The binder covers a patch of ribosome-binding factor A from Caldilineaceae made up mainly of the face of a helix, where acidic and hydrophobic side chains lie side by side, and a neighboring strand. The binder is a nanobody. All structures and binding outcomes here are computed from modelled interfaces, and none is measured.

The target sequence is: MSTEIRQQRVAELIFEEMSIMLAGELQDPRISLVRVTDVRVSKDLRNVRVFVCHDDETVSRRELLKALQNATSYLRRQLAERLSLRAVPELLFSYDDSPEKAARVQELLRQIAAERAARNAGENA

The starting nanobody is: QVQLVETGGGLVQPGGSLRLSCTASGFTGTIYVMTWYRQAPGKQRELVAVIAIRRGRTNYTDSVRGRFTISRDNTKNMVYLQMNSLKPEDTAVYYCNVKGNGSWGQGTQVTVSS

Here is the predicted structure of the unmutated complex.
Amino acid sequence: MSTEIRQQRVAELIFEEMSIMLAGELQDPRISLVRVTDVRVSKDLRNVRVFVCHDDETVSRRELLKALQNATSYLRRQLAERLSLRAVPELLFSYDDSPEKAARVQELLRQIAAERAARNAGENA
Amino acid sequence: QVQLVETGGGLVQPGGSLRLSCTASGFTGTIYVMTWYRQAPGKQRELVAVIAIRRGRTNYTDSVRGRFTISRDNTKNMVYLQMNSLKPEDTAVYYCNVKGNGSWGQGTQVTVSS
Repeated sequence: MSTEIRQQRVAELIFEEMSIMLAGELQDPRISLVRVTDVRVSKDLRNVRVFVCHDDETVSRRELLKALQNATSYLRRQLAERLSLRAVPELLFSYDDSPEKAARVQELLRQIAAERAARNAGENA
Repeated sequence: QVQLVETGGGLVQPGGSLRLSCTASGFTGTIYVMTWYRQAPGKQRELVAVIAIRRGRTNYTDSVRGRFTISRDNTKNMVYLQMNSLKPEDTAVYYCNVKGNGSWGQGTQVTVSS
């Protein structure tokens, strides 16, 4: 069976559980306002990179990543327990710097939405 | 790409209930996680509830635990936030978000008058 399918399934499970844990199970306020945007898992399933972003201007990207790094041992232990993993992958956290890319896409979508509003009655196919 | 529309807000008395709905469109893939946030005037946006779609796991901020329930209707591709026993401190604009995209919808206003 495809290694890619297994990687995707593991990434999906980690994405879900990491999102739950970072949603308030850590007592560090720098982490409680964080969103998981992507999870990438190596082919051998031993390395995991978790991408995050946040909207809280009072917490720098560096402070956020440091807080997550300090919590890595706890998070790995929780993943092992919650997902019943035999081998707990190494966790690395990266800040999702694609807000610039997302902002460009959102500007294009905004232009499309404005065009649709201008012809809102005629576009049913 | 992803568009989020929140509905169901309104004015309600303390102790009342509201059900918020979130519709996501333009998403090119499986939705794995759905999150509700809220923002009161002069405060930063805070997480309210999260649901991991595949495993059914949920979590809530402490101030709403036991009063709010997040759920999904698979047949309608919608996610809901059932809010019971509402309090004045629940007054805020509520937003939904999927897969952590960097944009937000207009939100829906919930006002609990004391």

Residues are numbered sequentially along each chain, not by an antibody scheme. At the start, the binder's CDR1 and CDR2 loops lie along the target helix from E12 to I20, while CDR3 reaches the target's F15 and the backbone of its strand residue R35.

Swapping in R57->N in CDR2 and K99->N in CDR3 is predicted to leave the nanobody a much stronger binder. The old R57 forms a salt bridge with the target's E17 and rests on I20, but it also sits near the target's positively charged R82. Neutral N57 hydrogen bonds to E17 without that repulsion. N99 lies against the target's F15, as the lysine does, and the binder's Y32 gains contact with F15 and a hydrogen bond to the target's Q8. Relief of the charge conflict may help, though the swaps share the credit. Both are carried forward.

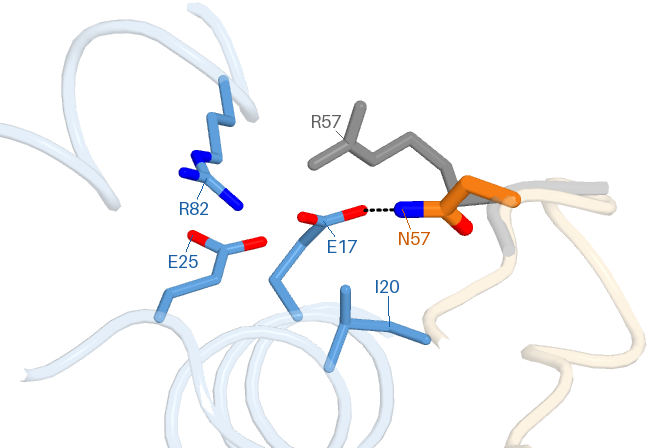
R57->N beside the target's E17, I20 and R82, with the old side chain in gray, the new one in orange and target residues in blue. Dashes in these pictures mark polar contacts in a single prediction; the text counts only contacts that most of the models share.

The next variant has I51->V and N59->S in CDR2, and predicted binding is essentially preserved. I51 only grazes the target's I20, and valine makes no lasting contact. N59 hydrogen bonds to the target backbone at I20 and A23, whereas serine simply rests against I20. Those hydrogen bonds seem dispensable, but nothing is gained, and the best design so far stands.

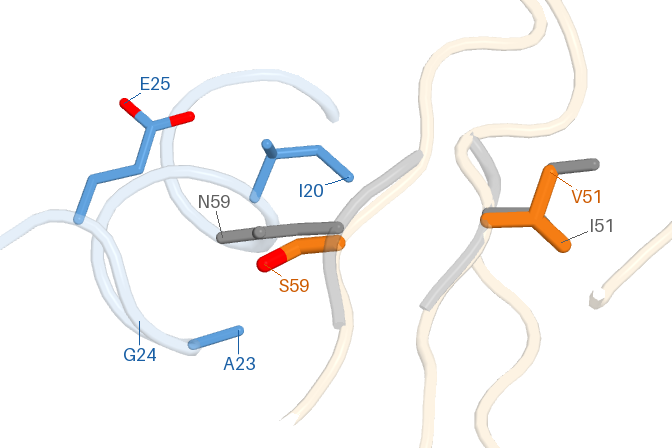
N59->S and I51->V near the target's I20, A23, G24 and E25.

The binder carrying Y32->L in CDR1 is predicted to outperform the best design so far. Leucine gives up the tyrosine's hydrogen bond to the target's Q8 but stays against E12 and F15, and the binder's R54 gains a salt bridge to the target's E16. A compact hydrophobic side chain plausibly fits better between the phenyl ring and the nonpolar stem of the glutamate. A swap can thus lose a hydrogen bond and still come out ahead. L32 is kept.

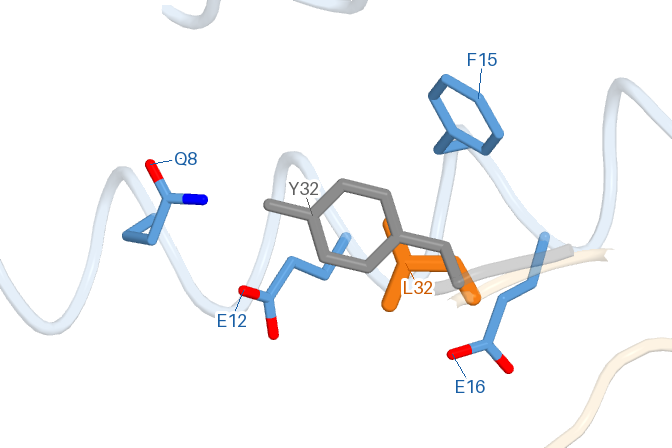
Y32->L with the target's Q8, E12, F15 and E16.

Following L32->M and V33->L in CDR1, predicted affinity decreases sharply. Methionine touches the same target residues as L32, namely E12 and F15. V33 nestles among the target's F15, E16 and S19, and the longer leucine loses E16. The salt bridge from the binder's R54 to E16 also goes, while the binder's T30 and R55 pick up contacts with E12 and E17. Leucine may be too large for position 33, although methionine could contribute to the loss. Neither swap is kept.

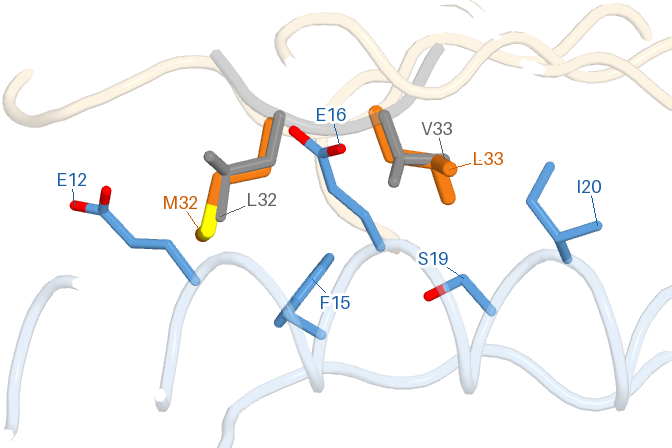
V33->L and L32->M against the target's E12, F15, E16, S19 and I20.

For R55->K in CDR2 with G102->A in CDR3, the computed verdict on binding is neutral. R55 forms a salt bridge with the target's E17, hydrogen bonds to the backbone of R82 and leans on L83. Lysine retains only the salt bridge, which suggests that arginine's further contacts add little. Position 102 merely brushes the target's R35 as either residue. The design stays as it is.

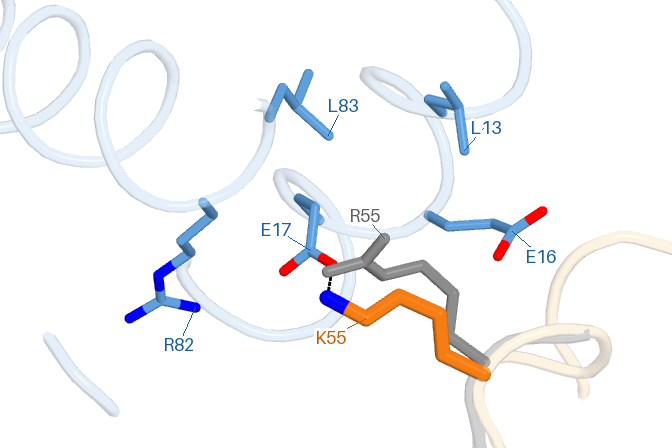
R55->K among the target's L13, E16, E17, R82 and L83.

With T30->H in CDR1 and N99->G in CDR3 in place, predicted binding falls. Threonine and histidine alike scarcely reach the target's E12. The clearer change is at 99, where glycine has no side chain to lay against the target's F15 and only skims F15, V36 and T37. The binder's framework residue W104 also loses contact with the target's R35. Glycine is the likelier cause, and the pair is dropped.

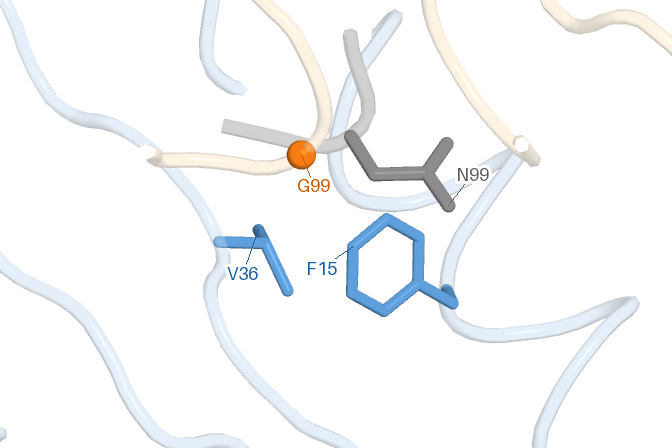
N99->G near the target's F15 and V36.

Swapping in V50->E in CDR2 is expected to leave the nanobody a far weaker binder. Valine sits against the target's hydrophobic I20. Glutamate touches both S19 and I20 and hydrogen bonds to the I20 backbone, while the binder's R54 loses its salt bridge to E16. Burying a carboxylate means stripping away its water, and the new contacts probably cannot repay that cost. Valine stays.

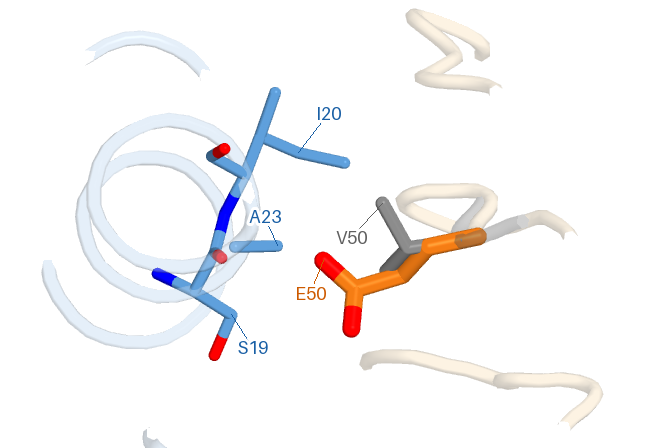
V50->E beside the target's S19, I20 and A23.

In the variant with V33->D in CDR1 and A52->T in CDR2, predicted binding is greatly diminished. V33 and A52 both lie against the target's E16, with V33 also meeting F15 and S19, and A52 meeting I20. The variant cannot be placed on the target with confidence, so its contacts are unknown. Aspartate would bring negative charge next to E16, and threonine would add bulk close to the helix. Either could be responsible, and both are discarded.

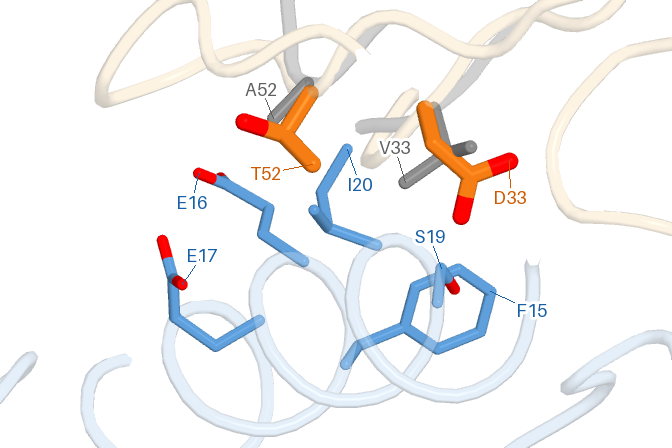
V33->D and A52->T laid onto the earlier design's pose, with the target's F15, E16, E17, S19 and I20.

The binder carrying V50->I in CDR2 and G100->W in CDR3 is predicted to underperform the best design so far. Isoleucine spreads from the target's I20 to S19 and A23. Tryptophan keeps the glycine's backbone hydrogen bond to the target's R35, presses against F15, S19, R35 and V36, and hydrogen bonds to S19. Elsewhere, however, the binder's V33 loses S19, Y37 loses R35, and R54 loses its salt bridge to E16. The added bulk appears to win contacts at the expense of existing ones, and the pair is not kept.

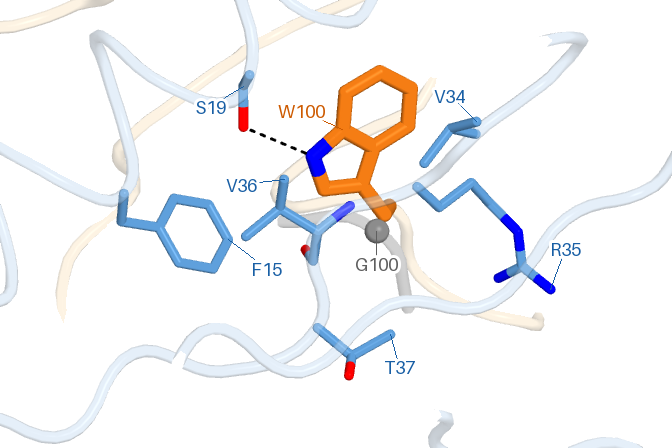
G100->W with the target's F15, S19, R35, V36 and T37.

After N99->V and G100->W in CDR3, modelled affinity decreases steeply. Valine still meets the target's F15, but this time the tryptophan rests only on T37, and the backbone hydrogen bond from position 100 to R35 is gone. The binder's W104 loses R35 too. The loop seems to sit less well along the strand. Tryptophan at 100 fares poorly with both partners, though it is never tested alone. N99 and G100 remain.

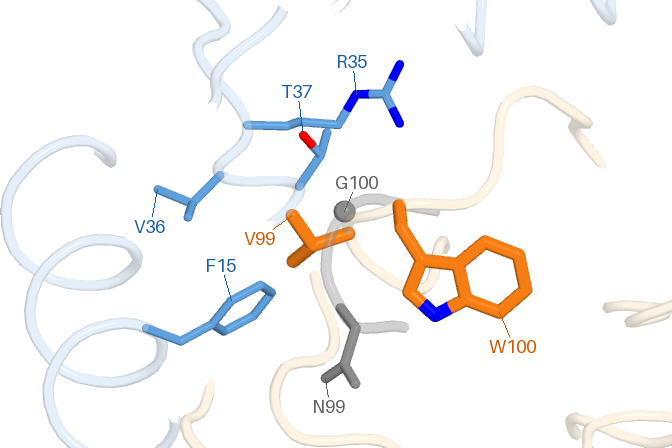
G100->W and N99->V near the target's F15, R35, V36 and T37.

Looking at T30->V in CDR1, the predicted effect on binding is neutral. Valine has roughly threonine's shape without the hydroxyl, and each makes only glancing contact with the target's E12. The hydroxyl apparently does little for this interface, and the best design so far is unchanged.

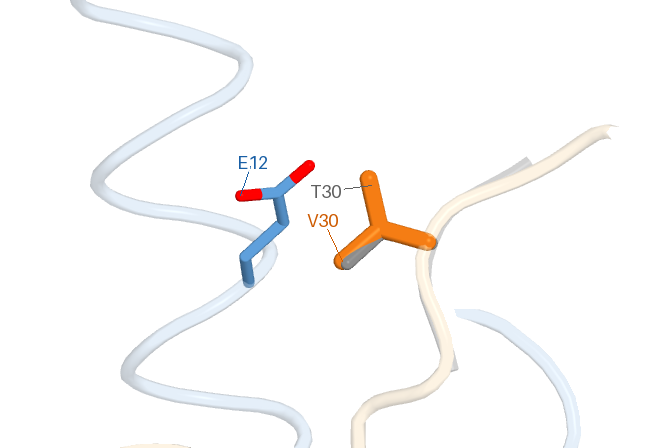
T30->V near the target's E12.

With T30->Y in place, computed binding stays about level. Even a large aromatic ring does no more than brush the target's E12, so position 30 appears to lie at the rim, where size matters little. Threonine is retained.

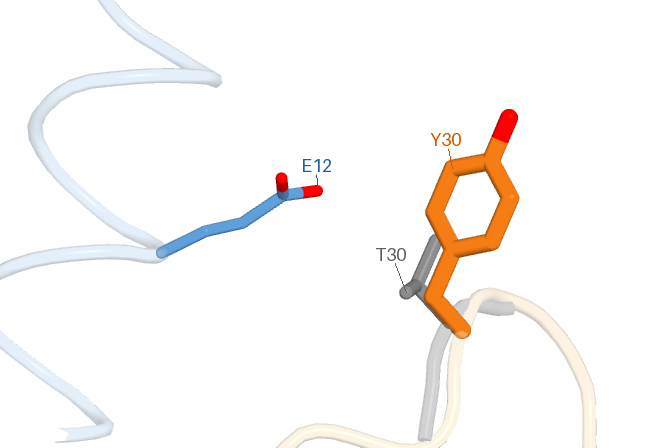
T30->Y near the target's E12.

Swapping in N99->R and N101->S in CDR3 is predicted to leave the nanobody a much weaker binder. Arginine still lies against the target's F15, and serine keeps the backbone hydrogen bond that N101 makes to R35. The binder's R54 and N59 gain contacts with the target's E16 and A23, while W104 again loses R35. These shifts hardly explain so large a drop. A long, positive side chain may be unwelcome at 99, which would fit the earlier gain when lysine is replaced, but both variants contain a second swap. This pair is dropped.

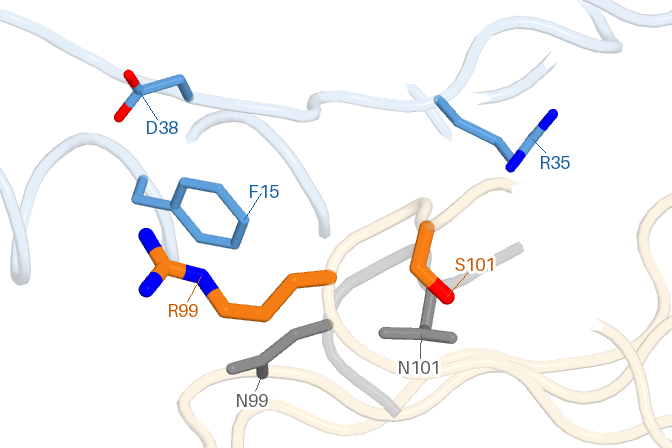
N99->R and N101->S with the target's F15, R35 and D38.

With R54->I in CDR2 and N101->D in CDR3, predicted binding is enhanced. R54 forms salt bridges with the target's E12 and E16. Isoleucine gives these up, lies against E16 and hydrogen bonds to it through the backbone. The binder's I53 gains a backbone hydrogen bond to E16 as well, and R55 settles against the target's L13 and E17. D101 keeps the backbone hydrogen bond to R35, and its negative charge may suit that arginine, although no salt bridge appears.

A closer fit of CDR2 could account for the gain, but neither swap is isolated. The loss of the R54 salt bridge to E16 in several weaker variants now looks more like a symptom than a cause. Both swaps are carried forward.

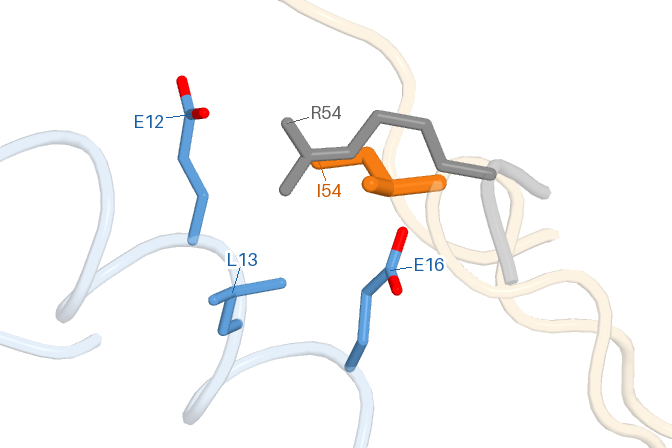
R54->I beside the target's E12, L13 and E16.

The binder carrying N59->G in CDR2 is predicted to roughly match the best design so far. In that design N59 only skims the target's I20, A23, G24 and E25, and glycine just grazes I20. As the serine variant also suggests, this side chain seems to contribute little. Asparagine stays.

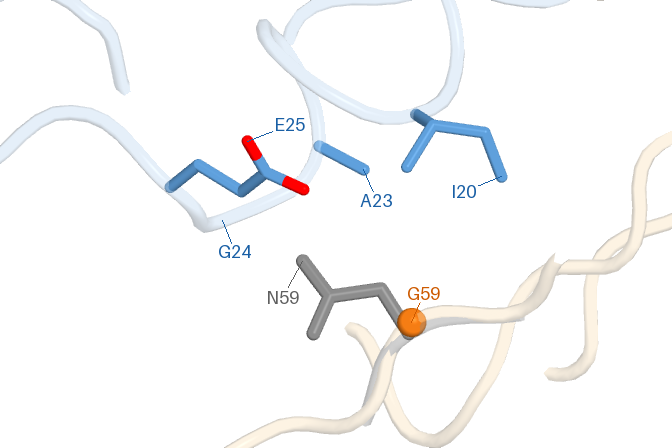
N59->G near the target's I20, A23, G24 and E25.

Following L32->T in CDR1 and I51->E in CDR2, expected affinity decreases. Leucine sits firmly against the target's E12 and F15, whereas the shorter, more polar threonine hardly reaches F15 and E16. Glutamate loses the faint contact that I51 has with the target's I20. Lost hydrophobic contact at 32 is a reasonable explanation, though a new charge at 51 might also unsettle the loop. Neither swap is kept.

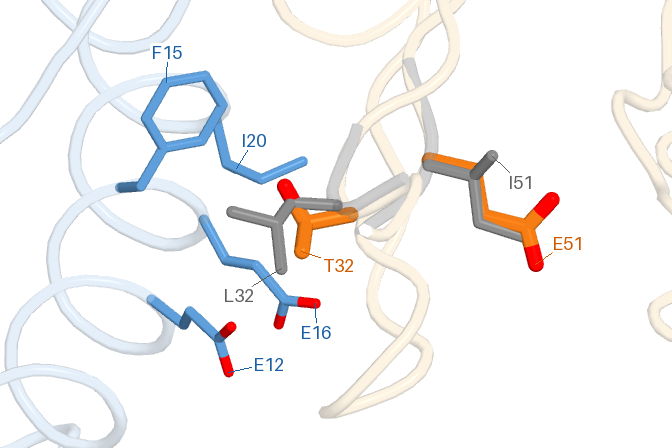
L32->T and I51->E with the target's E12, F15, E16 and I20.

The best design overall carries Y32->L, R54->I, R57->N, K99->N and N101->D. It is predicted to bind far better than the starting nanobody, and its interface is modelled with confidence.

Its sequence is: QVQLVETGGGLVQPGGSLRLSCTASGFTGTILVMTWYRQAPGKQRELVAVIAIIRGNTNYTDSVRGRFTISRDNTKNMVYLQMNSLKPEDTAVYYCNVNGDGSWGQGTQVTVSS

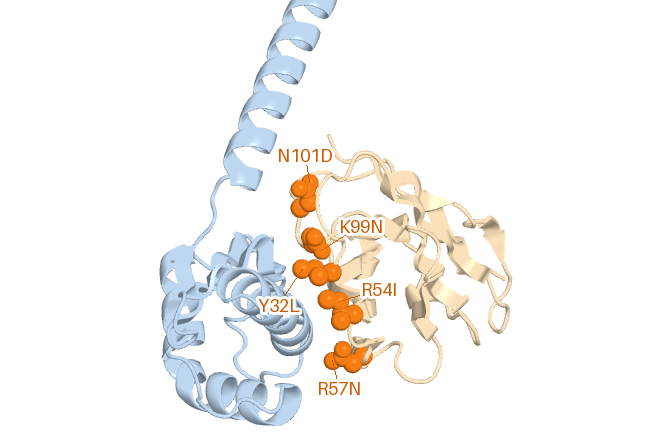
The final complex, with the target in pale blue, the binder in pale orange and the side chains that differ from the start as orange spheres.

On the target helix, the predictions favor compact nonpolar side chains around F15, E16 and I20: leucine at binder position 32, valines at 33 and 50, and alanine at 52. Near the target's E16 and E17 they favor a CDR2 that hydrogen bonds through its backbone at I53 and I54, with arginine or lysine at 55 and neutral asparagine at 57, close to the target's R82. In CDR3 they favor asparagine at 99 against F15, followed by glycine and aspartate whose backbones bond to R35, with the framework's Y37 and W104 resting against that same target residue. Several of these preferences come from paired swaps and are correspondingly less certain.

Binder positions 30, 59 and 102 appear tolerant of the changes tried. The predictions argue most directly against a negative charge at 50 and, more tentatively, against one at 33, extra bulk at 33, 52 or 100, a short polar residue at 32, and glycine, valine or a long positive side chain at 99.